User: The target is avidin from Sauria: MKETKGENAKSWQDQTARRGKCDLTGWWENDLGSQMHIFSVNSQGDFRGEYHTAVSSAQKPIKPSPLHGSQHLDEDGQCTFGFTVNWKRFSDSTAVFVGQRFVDASKQEVLQTAWLLREKVDSLQDDWKATRVGRNVFT
The starting binder is a nanobody: EVKLVESGGGLVQPGGSLRLSCAASGSISSFFRMGWYRQTPGKQRDLVADISSSGSTGYGDSVKGRFTISRDNTKNTVYLQMNSLKPEDTAVYYCYGLATGFVEYWGQGTQVTVSS

Predicted starting complex, target first:
Amino acid sequence: MKETKGENAKSWQDQTARRGKCDLTGWWENDLGSQMHIFSVNSQGDFRGEYHTAVSSAQKPIKPSPLHGSQHLDEDGQCTFGFTVNWKRFSDSTAVFVGQRFVDASKQEVLQTAWLLREKVDSLQDDWKATRVGRNVFT
Amino acid sequence: EVKLVESGGGLVQPGGSLRLSCAASGSISSFFRMGWYRQTPGKQRDLVADISSSGSTGYGDSVKGRFTISRDNTKNTVYLQMNSLKPEDTAVYYCYGLATGFVEYWGQGTQVTVSS
């Protein structure tokens, strides 16, 4: 489970998220201020959640986008995973993230991800320009 | 700082037309999705139309066939041509953009009023 702020790294590290079992359940934030909330990970490694995009203004964000994914159930706690986020409406787009959980010596968790964003195009002629790639780091 | 700036709103009679414009200012030029939402007092914002960076478009059922969205990627500007306007199209129209890193950008809104 992802630790919330409020615990220091030294005397409490036995009580924070431990490296033994990989469990993505909890809240994660990237360096742009977007958050994702992974509700729970089931015994098969499957999970659901919500992606909360960062907002550049005082406007209230649109409802969080649902996400669905799975993680490996690695014993060492540094599993790989993947999930999708769909921005469904008129011009559908699909984002997929793949990544790996890392736990450093101070028990801090990092999700290192790469993503693909596929935009819908009207014809095969435009397929070549329809996919973007990037990276996201969540902590 | 990136800002979205709307223009083109106003008062128009039923059956009339308006063209809304939304320009991105600042350093960002790679919105992968832009569009328009509209809101009447006390209601949630409804998606009116959107357009991807590749030019793929979508429209809400109530505006399909009457509104046309277009995008000029070299100017980071999106346009909404609104034809055959009806009183129910009266709302504040917000420009919306989703940029690299999945950050939402919103304009301040422009009022469109359709009344006789």
Where do they meet?

Model: With each chain numbered sequentially, without an antibody scheme, the nanobody's CDR3 lies against target strand residues Phe97, Trp115 and Leu117 and loop residues Thr53 and Trp87. CDR1 and CDR2 reach the area around target Glu119 and Arg132. All structures and binding effects here are computed, not measured.

User: What does F32L/S52L do?

Model: Binder Phe32 in CDR1 rests against target Leu117, Glu119 and Arg132, while Ser52 in CDR2 grazes target Glu119 and Lys120. The mutant is predicted to diminish binding, so the starting design stays. No reliable pose emerges, though leucine may cover that patch less well than a ring.

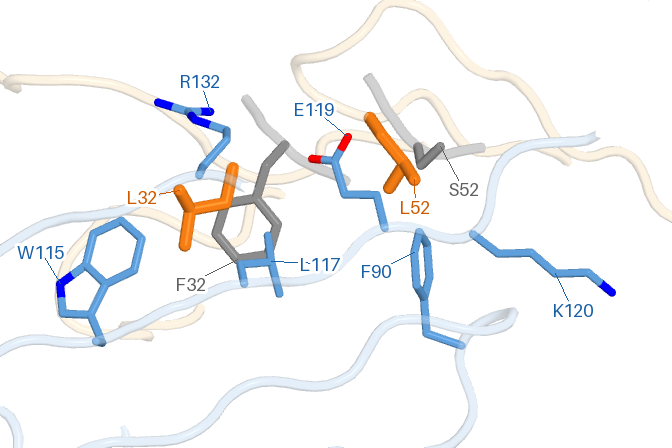
F32L/S52L is shown near target Leu117, Glu119 and Arg132, with old side chains gray, new ones orange and target residues blue. These views use one predicted model apiece and draw its polar contacts as dashes; the text goes by what most predictions agree on, which may be fewer bonds.

User: And S30D/R33N/S52G/L98F?

Model: Binder Arg33 hydrogen-bonds to target Ser93, while binder Ser30, Ser52 and Leu98 only brush target Arg132, Glu119/Lys120 and Trp87, respectively. This set is predicted to boost binding and becomes the best design so far. Binder Asp30 forms a salt bridge with target Arg132, and Phe98 in CDR3 nestles against target Thr53 and Trp87. Binder Asn33 and Gly52 touch little. Charge pairing and fuller packing may both help, but neither is isolated.

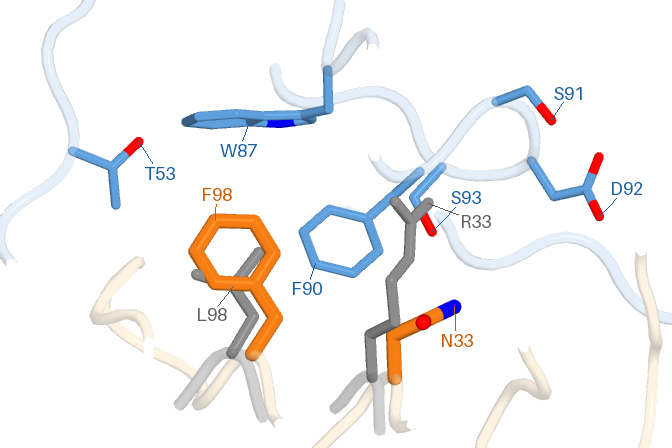
L98F and R33N appear with target Thr53, Trp87 and Ser93.

User: What about S54Q/Y96D/G101L/E104Q?

Model: Binder Ser54, Tyr96 and Gly101 make only glancing contacts. Binder Glu104 pairs with target Arg89 and makes backbone hydrogen bonds to target Ala54 and Ser56. Predicted binding is essentially unchanged, so none is kept. Binder Gln54 bonds to target Lys129, binder Leu101 reaches target Tyr51, Phe97 and Leu117, and binder Asp96 takes over the salt bridge. Gains and losses may cancel.

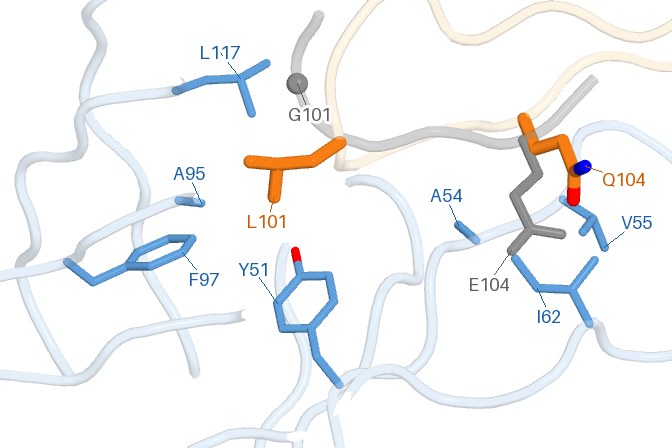
E104Q and G101L are drawn with target Tyr51, Ile62 and Phe97.

User: How does S56D/G101Y/E104K fare?

Model: Binder Ser56 hydrogen-bonds to target Asp122, binder Gly101 skims target Leu32 and Trp115, and binder Glu104 pairs with target Arg89. These replacements are predicted to diminish binding sharply and are dropped. The mutant cannot be placed with confidence. Repulsion is plausible, since both new charges would face like charges, and tyrosine may crowd the loop.

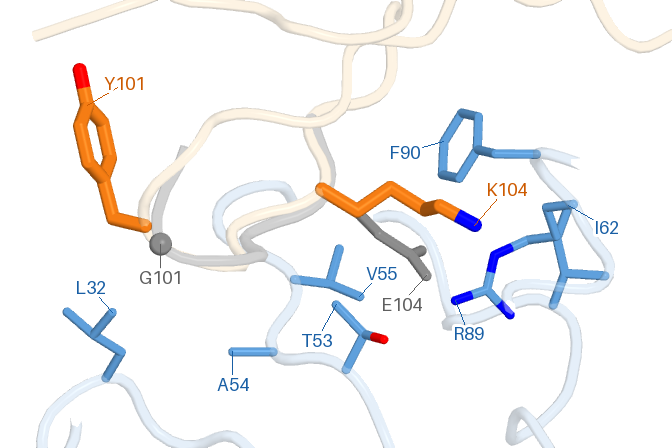
E104K and G101Y are overlaid on the earlier design's pose, near target Leu32, Thr53 and Arg89.

User: What happens with S54V/T100Y/F102H/Y105S?

Model: In CDR3, Phe102 sits among target Trp87, Ala95, Phe97, Trp115 and Leu117, Thr100 meets target Trp115 and Arg132, and Tyr105 meets target Ser56. Binder Ser54 grazes target Val121. The combination is predicted to diminish binding and is set aside. Binder Val54 and Tyr100 add contacts, but His102 loses target Ala95, Trp115 and Leu117, and binder Asp30 loses its salt bridge. Polar histidine probably suits this hydrophobic pocket less well.

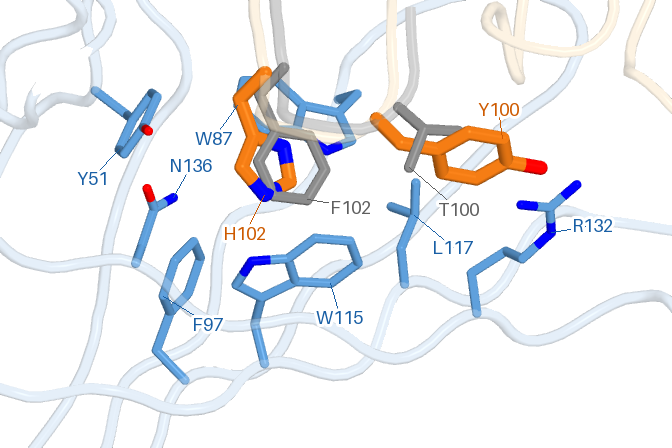
F102H and T100Y are shown among target Trp87, Phe97, Trp115 and Arg132.

User: And F32Y/D50L/S53V/E104S?

Model: Binder Phe32 touches target Leu117, and binder Asp50 brushes target Arg89 and Phe90. Binder Ser53 hydrogen-bonds to target Glu119 and Arg132, while binder Glu104 holds target Arg89. The mutant is predicted to diminish binding greatly and is discarded. Its placement is uncertain, but valine lacks serine's hydroxyl, and removing two acids near an arginine could be costly.

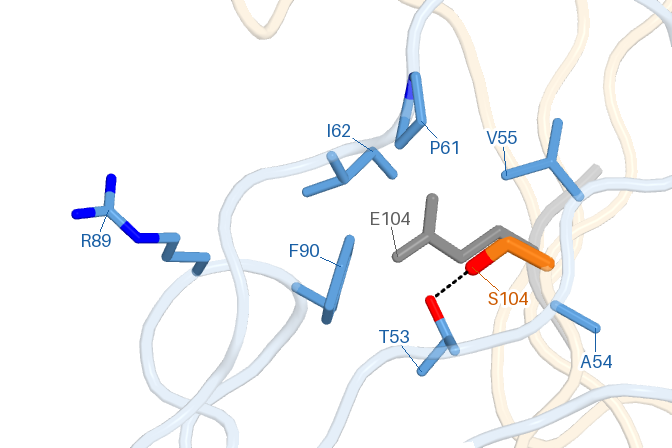
E104S appears beside target Thr53, Val55 and Arg89.

User: What does F32E/F98Y/Y105H do?

Model: The three binder rings lean on target Leu117, Thr53/Trp87 and Ser56, respectively. Replacing them is predicted to diminish binding severely, so they stay. There is no dependable pose to inspect, though a charge beside target Leu117 may be unfavorable.

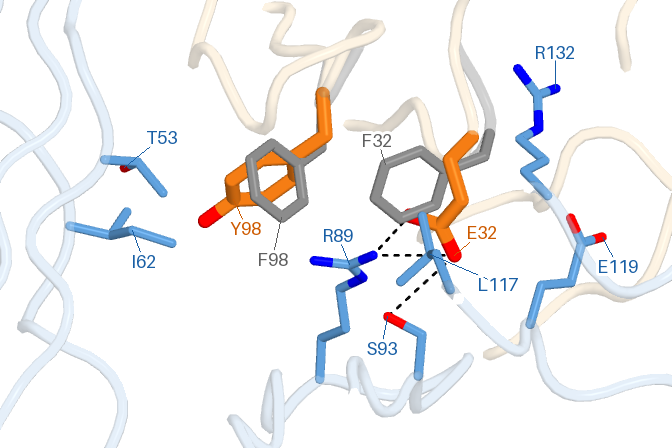
F32E and F98Y are drawn with target Thr53, Leu117 and Glu119.

User: How about S29P/Y59F/V103R?

Model: Binder Ser29 and Tyr59 have no lasting target contact, and Val103 in CDR3 rests on target Leu32. Together the replacements are predicted to boost binding, and all carry forward. Binder Arg103 hydrogen-bonds to the backbone of target Leu32 and touches target Ala54, while binder Gly101 gains a backbone bond to target Asn136. These bonds may help, though binder Pro29 and Phe59, still out of contact, could influence loop shape.

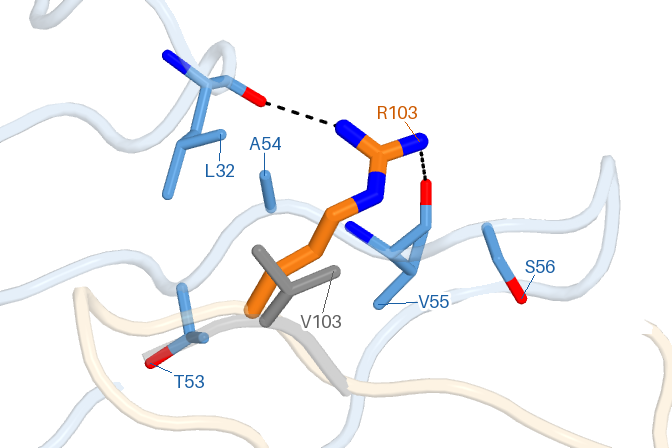
V103R is shown beside target Leu32 and Ala54.

User: And F32L/F98R/G101N?

Model: Binder Phe32 covers target Leu117, binder Phe98 covers target Thr53 and Trp87, and binder Gly101 bonds through its backbone to target Asn30 and Asn136. This mutant is predicted to diminish binding sharply and is not kept. Binder Leu32 retains its partner, but Arg98 loses target Thr53, and binder Asn101 trades the backbone bonds for contact with target Leu32. A poorer CDR3 fit may contribute.

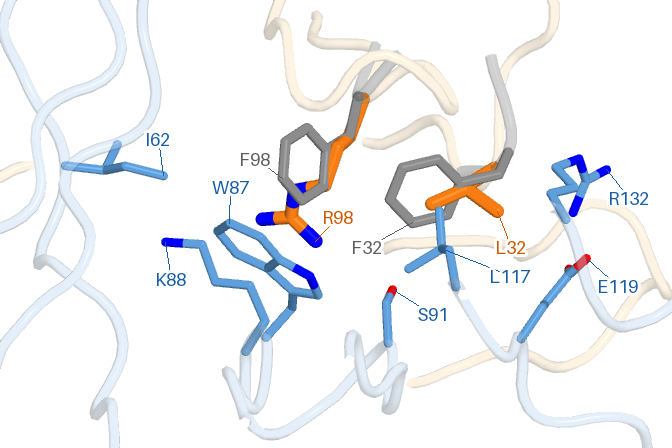
F98R and F32L appear with target Trp87, Leu117 and Arg132.

User: What about F98L/R103V?

Model: Binder Phe98 lies against target Thr53 and Trp87, and binder Arg103 bonds to target Leu32. Restoring both starting residues leaves predicted binding about level, so the best design so far stands. Binder Leu98 still reaches target Trp87, and binder Val103 touches target Leu32 and Ala54. This suggests that neither larger side chain is essential, despite arriving in improved mutants.

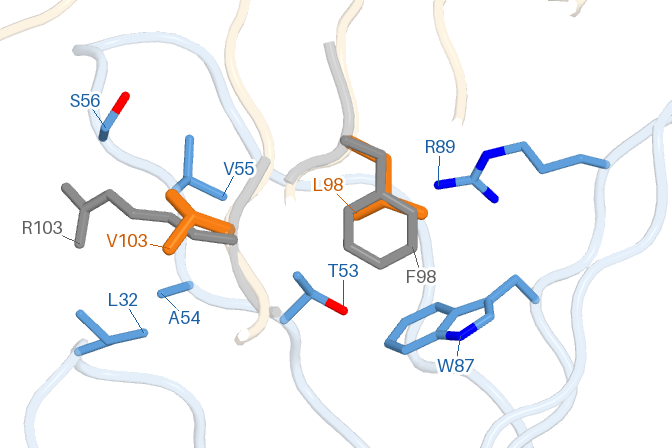
R103V and F98L are drawn near target Leu32, Ala54 and Trp87.

User: How does F32L/S56W/G101L fare?

Model: Binder Phe32 contacts target Leu117, binder Ser56 bonds to target Asp122, and binder Gly101 bonds to target Asn30 and Asn136. The trio is predicted to diminish binding greatly and is dropped. No trustworthy pose shows why. Leucine at binder position 101 is tolerated in an earlier mutant, so its bulk alone is an incomplete explanation.

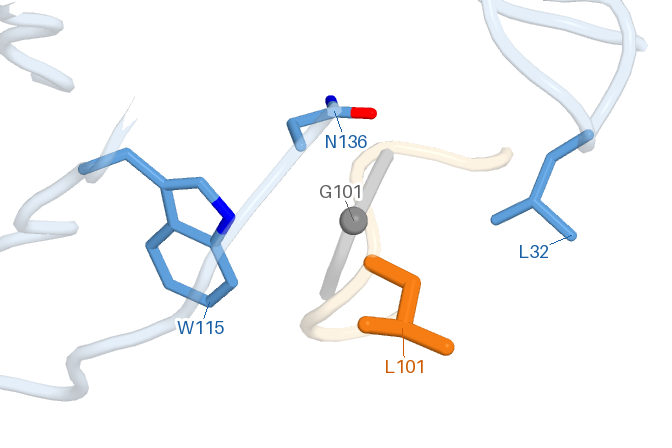
G101L is shown with target Leu32, Trp115 and Asn136.

User: And N33R/F98L/G101L/E104Q?

Model: Binder Asn33 grazes target Phe90, binder Phe98 and Glu104 both touch target Thr53, and binder Gly101 makes its backbone bonds. The set is predicted to diminish binding steeply, and none carries forward. Binder Arg33 and Gln104 find new hydrogen bonds, but Leu98 hardly reaches the target. Binder Leu101 loses the backbone bonds and meets target Trp115, which binder Phe102 gives up, so leucine may displace its neighbor here.

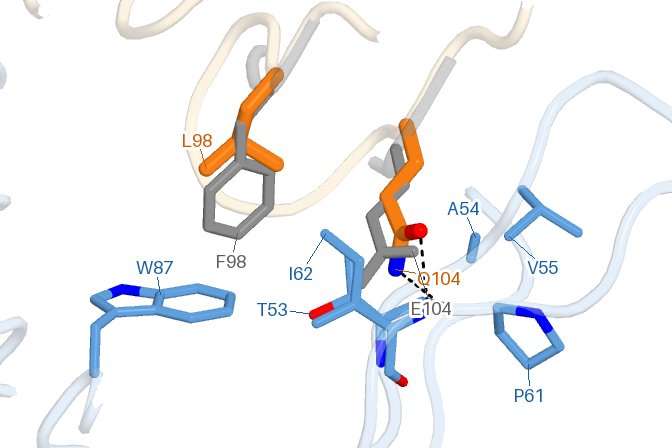
E104Q and F98L appear beside target Thr53, Ile62 and Trp87.

User: What does D30T/F102Y do?

Model: Binder Asp30 pairs with target Arg132, and binder Phe102 fills the hydrophobic pocket. Changing both is predicted to diminish binding severely, so both stay. The pose is unresolved, but threonine cannot form a salt bridge, and burying tyrosine's hydroxyl may carry a penalty.

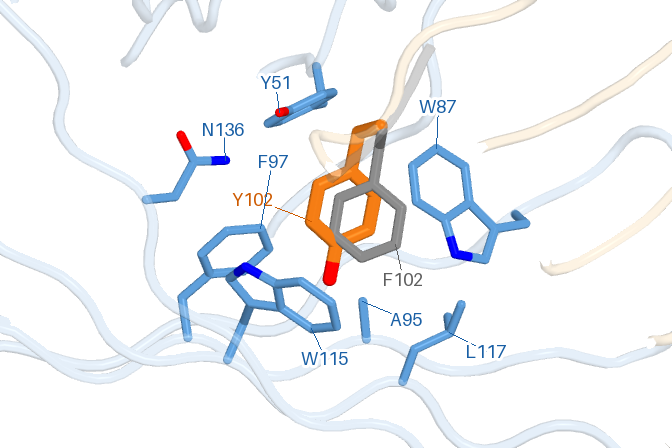
F102Y is drawn among target Tyr51, Trp87, Phe97 and Trp115.

User: How about Y96T/E104D?

Model: Binder Tyr96 now rests on target Phe90. Binder Glu104 touches target Thr53, Val55 and Ile62, with backbone bonds to that loop. The pair is predicted to boost binding, giving a new best design so far. Binder Asp104 gives up those backbone bonds but hydrogen-bonds to target Thr53 and forms a salt bridge with target Arg89. Binder Thr96 has no stable contact. The shorter acid may position its charge better, perhaps helped by the space tyrosine leaves.

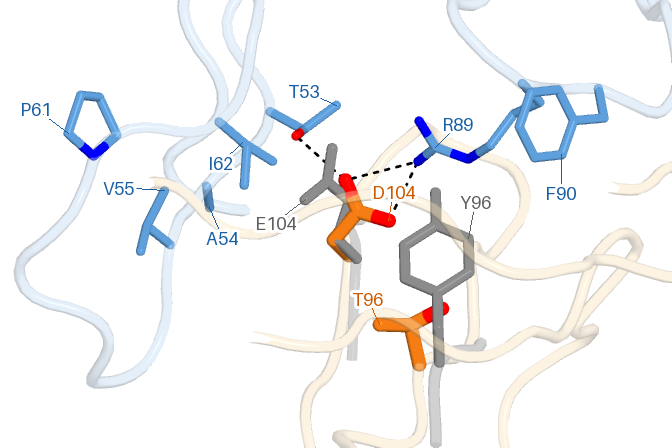
E104D and Y96T are shown with target Thr53, Arg89 and Phe90.

User: And D30E/F102M/R103F?

Model: Binder Asp30 holds target Arg132, binder Phe102 occupies the pocket, and binder Arg103 bonds to target Leu32. This mutant is predicted to diminish binding greatly and is set aside. In the binder, Glu30 keeps the salt bridge, Met102 keeps most pocket contacts, and Phe103 swaps a hydrogen bond for packing. The contacts hardly explain so large a drop, though flexible methionine may substitute poorly for a flat ring.

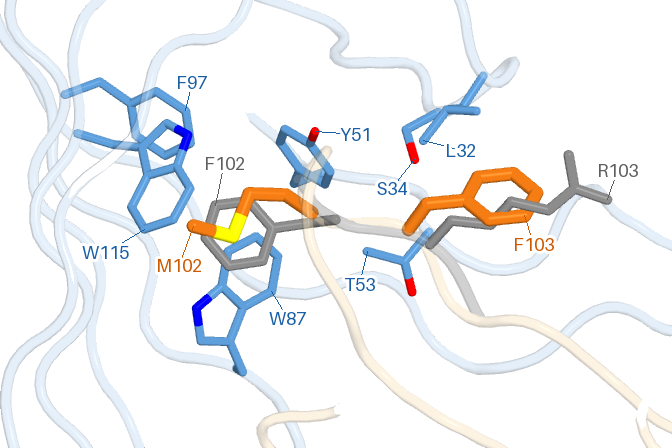
F102M and R103F appear near target Leu32, Tyr51 and Trp87.

User: What happens with N33L/I51T/G52R/F98G?

Model: Binder Asn33 touches target Arg89, binder Ile51 and Gly52 skim target Ser91, and binder Phe98 spans target Thr53, Trp87 and Arg89. The replacements are predicted to diminish binding sharply and are dropped. Binder Leu33 and Arg52 meet target Phe90 and Glu119, respectively, but binder Thr51 and Gly98 contribute little contact. Removing the ring probably leaves a gap and loosens CDR3.

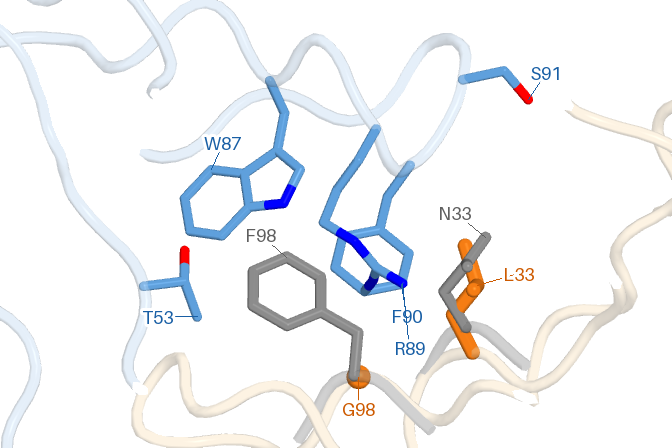
F98G and N33L are drawn with target Trp87, Arg89 and Phe90.

User: Which design is best overall?

Model: The one carrying S29P/S30D/R33N/S52G/Y59F/Y96T/L98F/V103R/E104D, a set predicted to boost binding greatly over the start: EVKLVESGGGLVQPGGSLRLSCAASGSIPDFFNMGWYRQTPGKQRDLVADIGSSGSTGFGDSVKGRFTISRDNTKNTVYLQMNSLKPEDTAVYYCTGFATGFRDYWGQGTQVTVSS

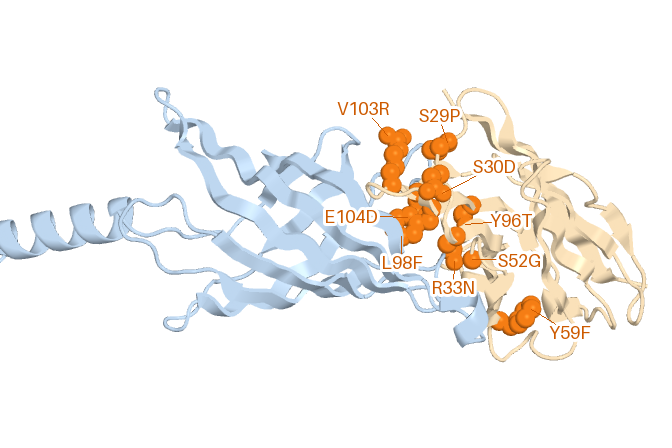
The whole final complex shows the target in pale blue, the binder in pale orange and side chains that differ from the start as orange spheres.

User: What does this target want from a binder?

Model: The predictions favor a hydrophobic center: binder Phe102 in the pocket lined by target Trp87, Phe97 and Trp115, binder Phe32 on target Leu117, and phenylalanine or possibly leucine at binder position 98. Around it, they favor binder Asp30 and Asp104 facing target Arg132 and Arg89, binder Ser53 and Ser56 bonding to target Glu119 and Asp122, and binder Gly101 offering its backbone to target Asn30 and Asn136.

They disfavor replacing binder Phe32 or Phe102, stripping the side chain from position 98, and placing like charges together, while bulk at binder position 101 looks risky. Because every mutant combines replacements, these preferences remain inferences.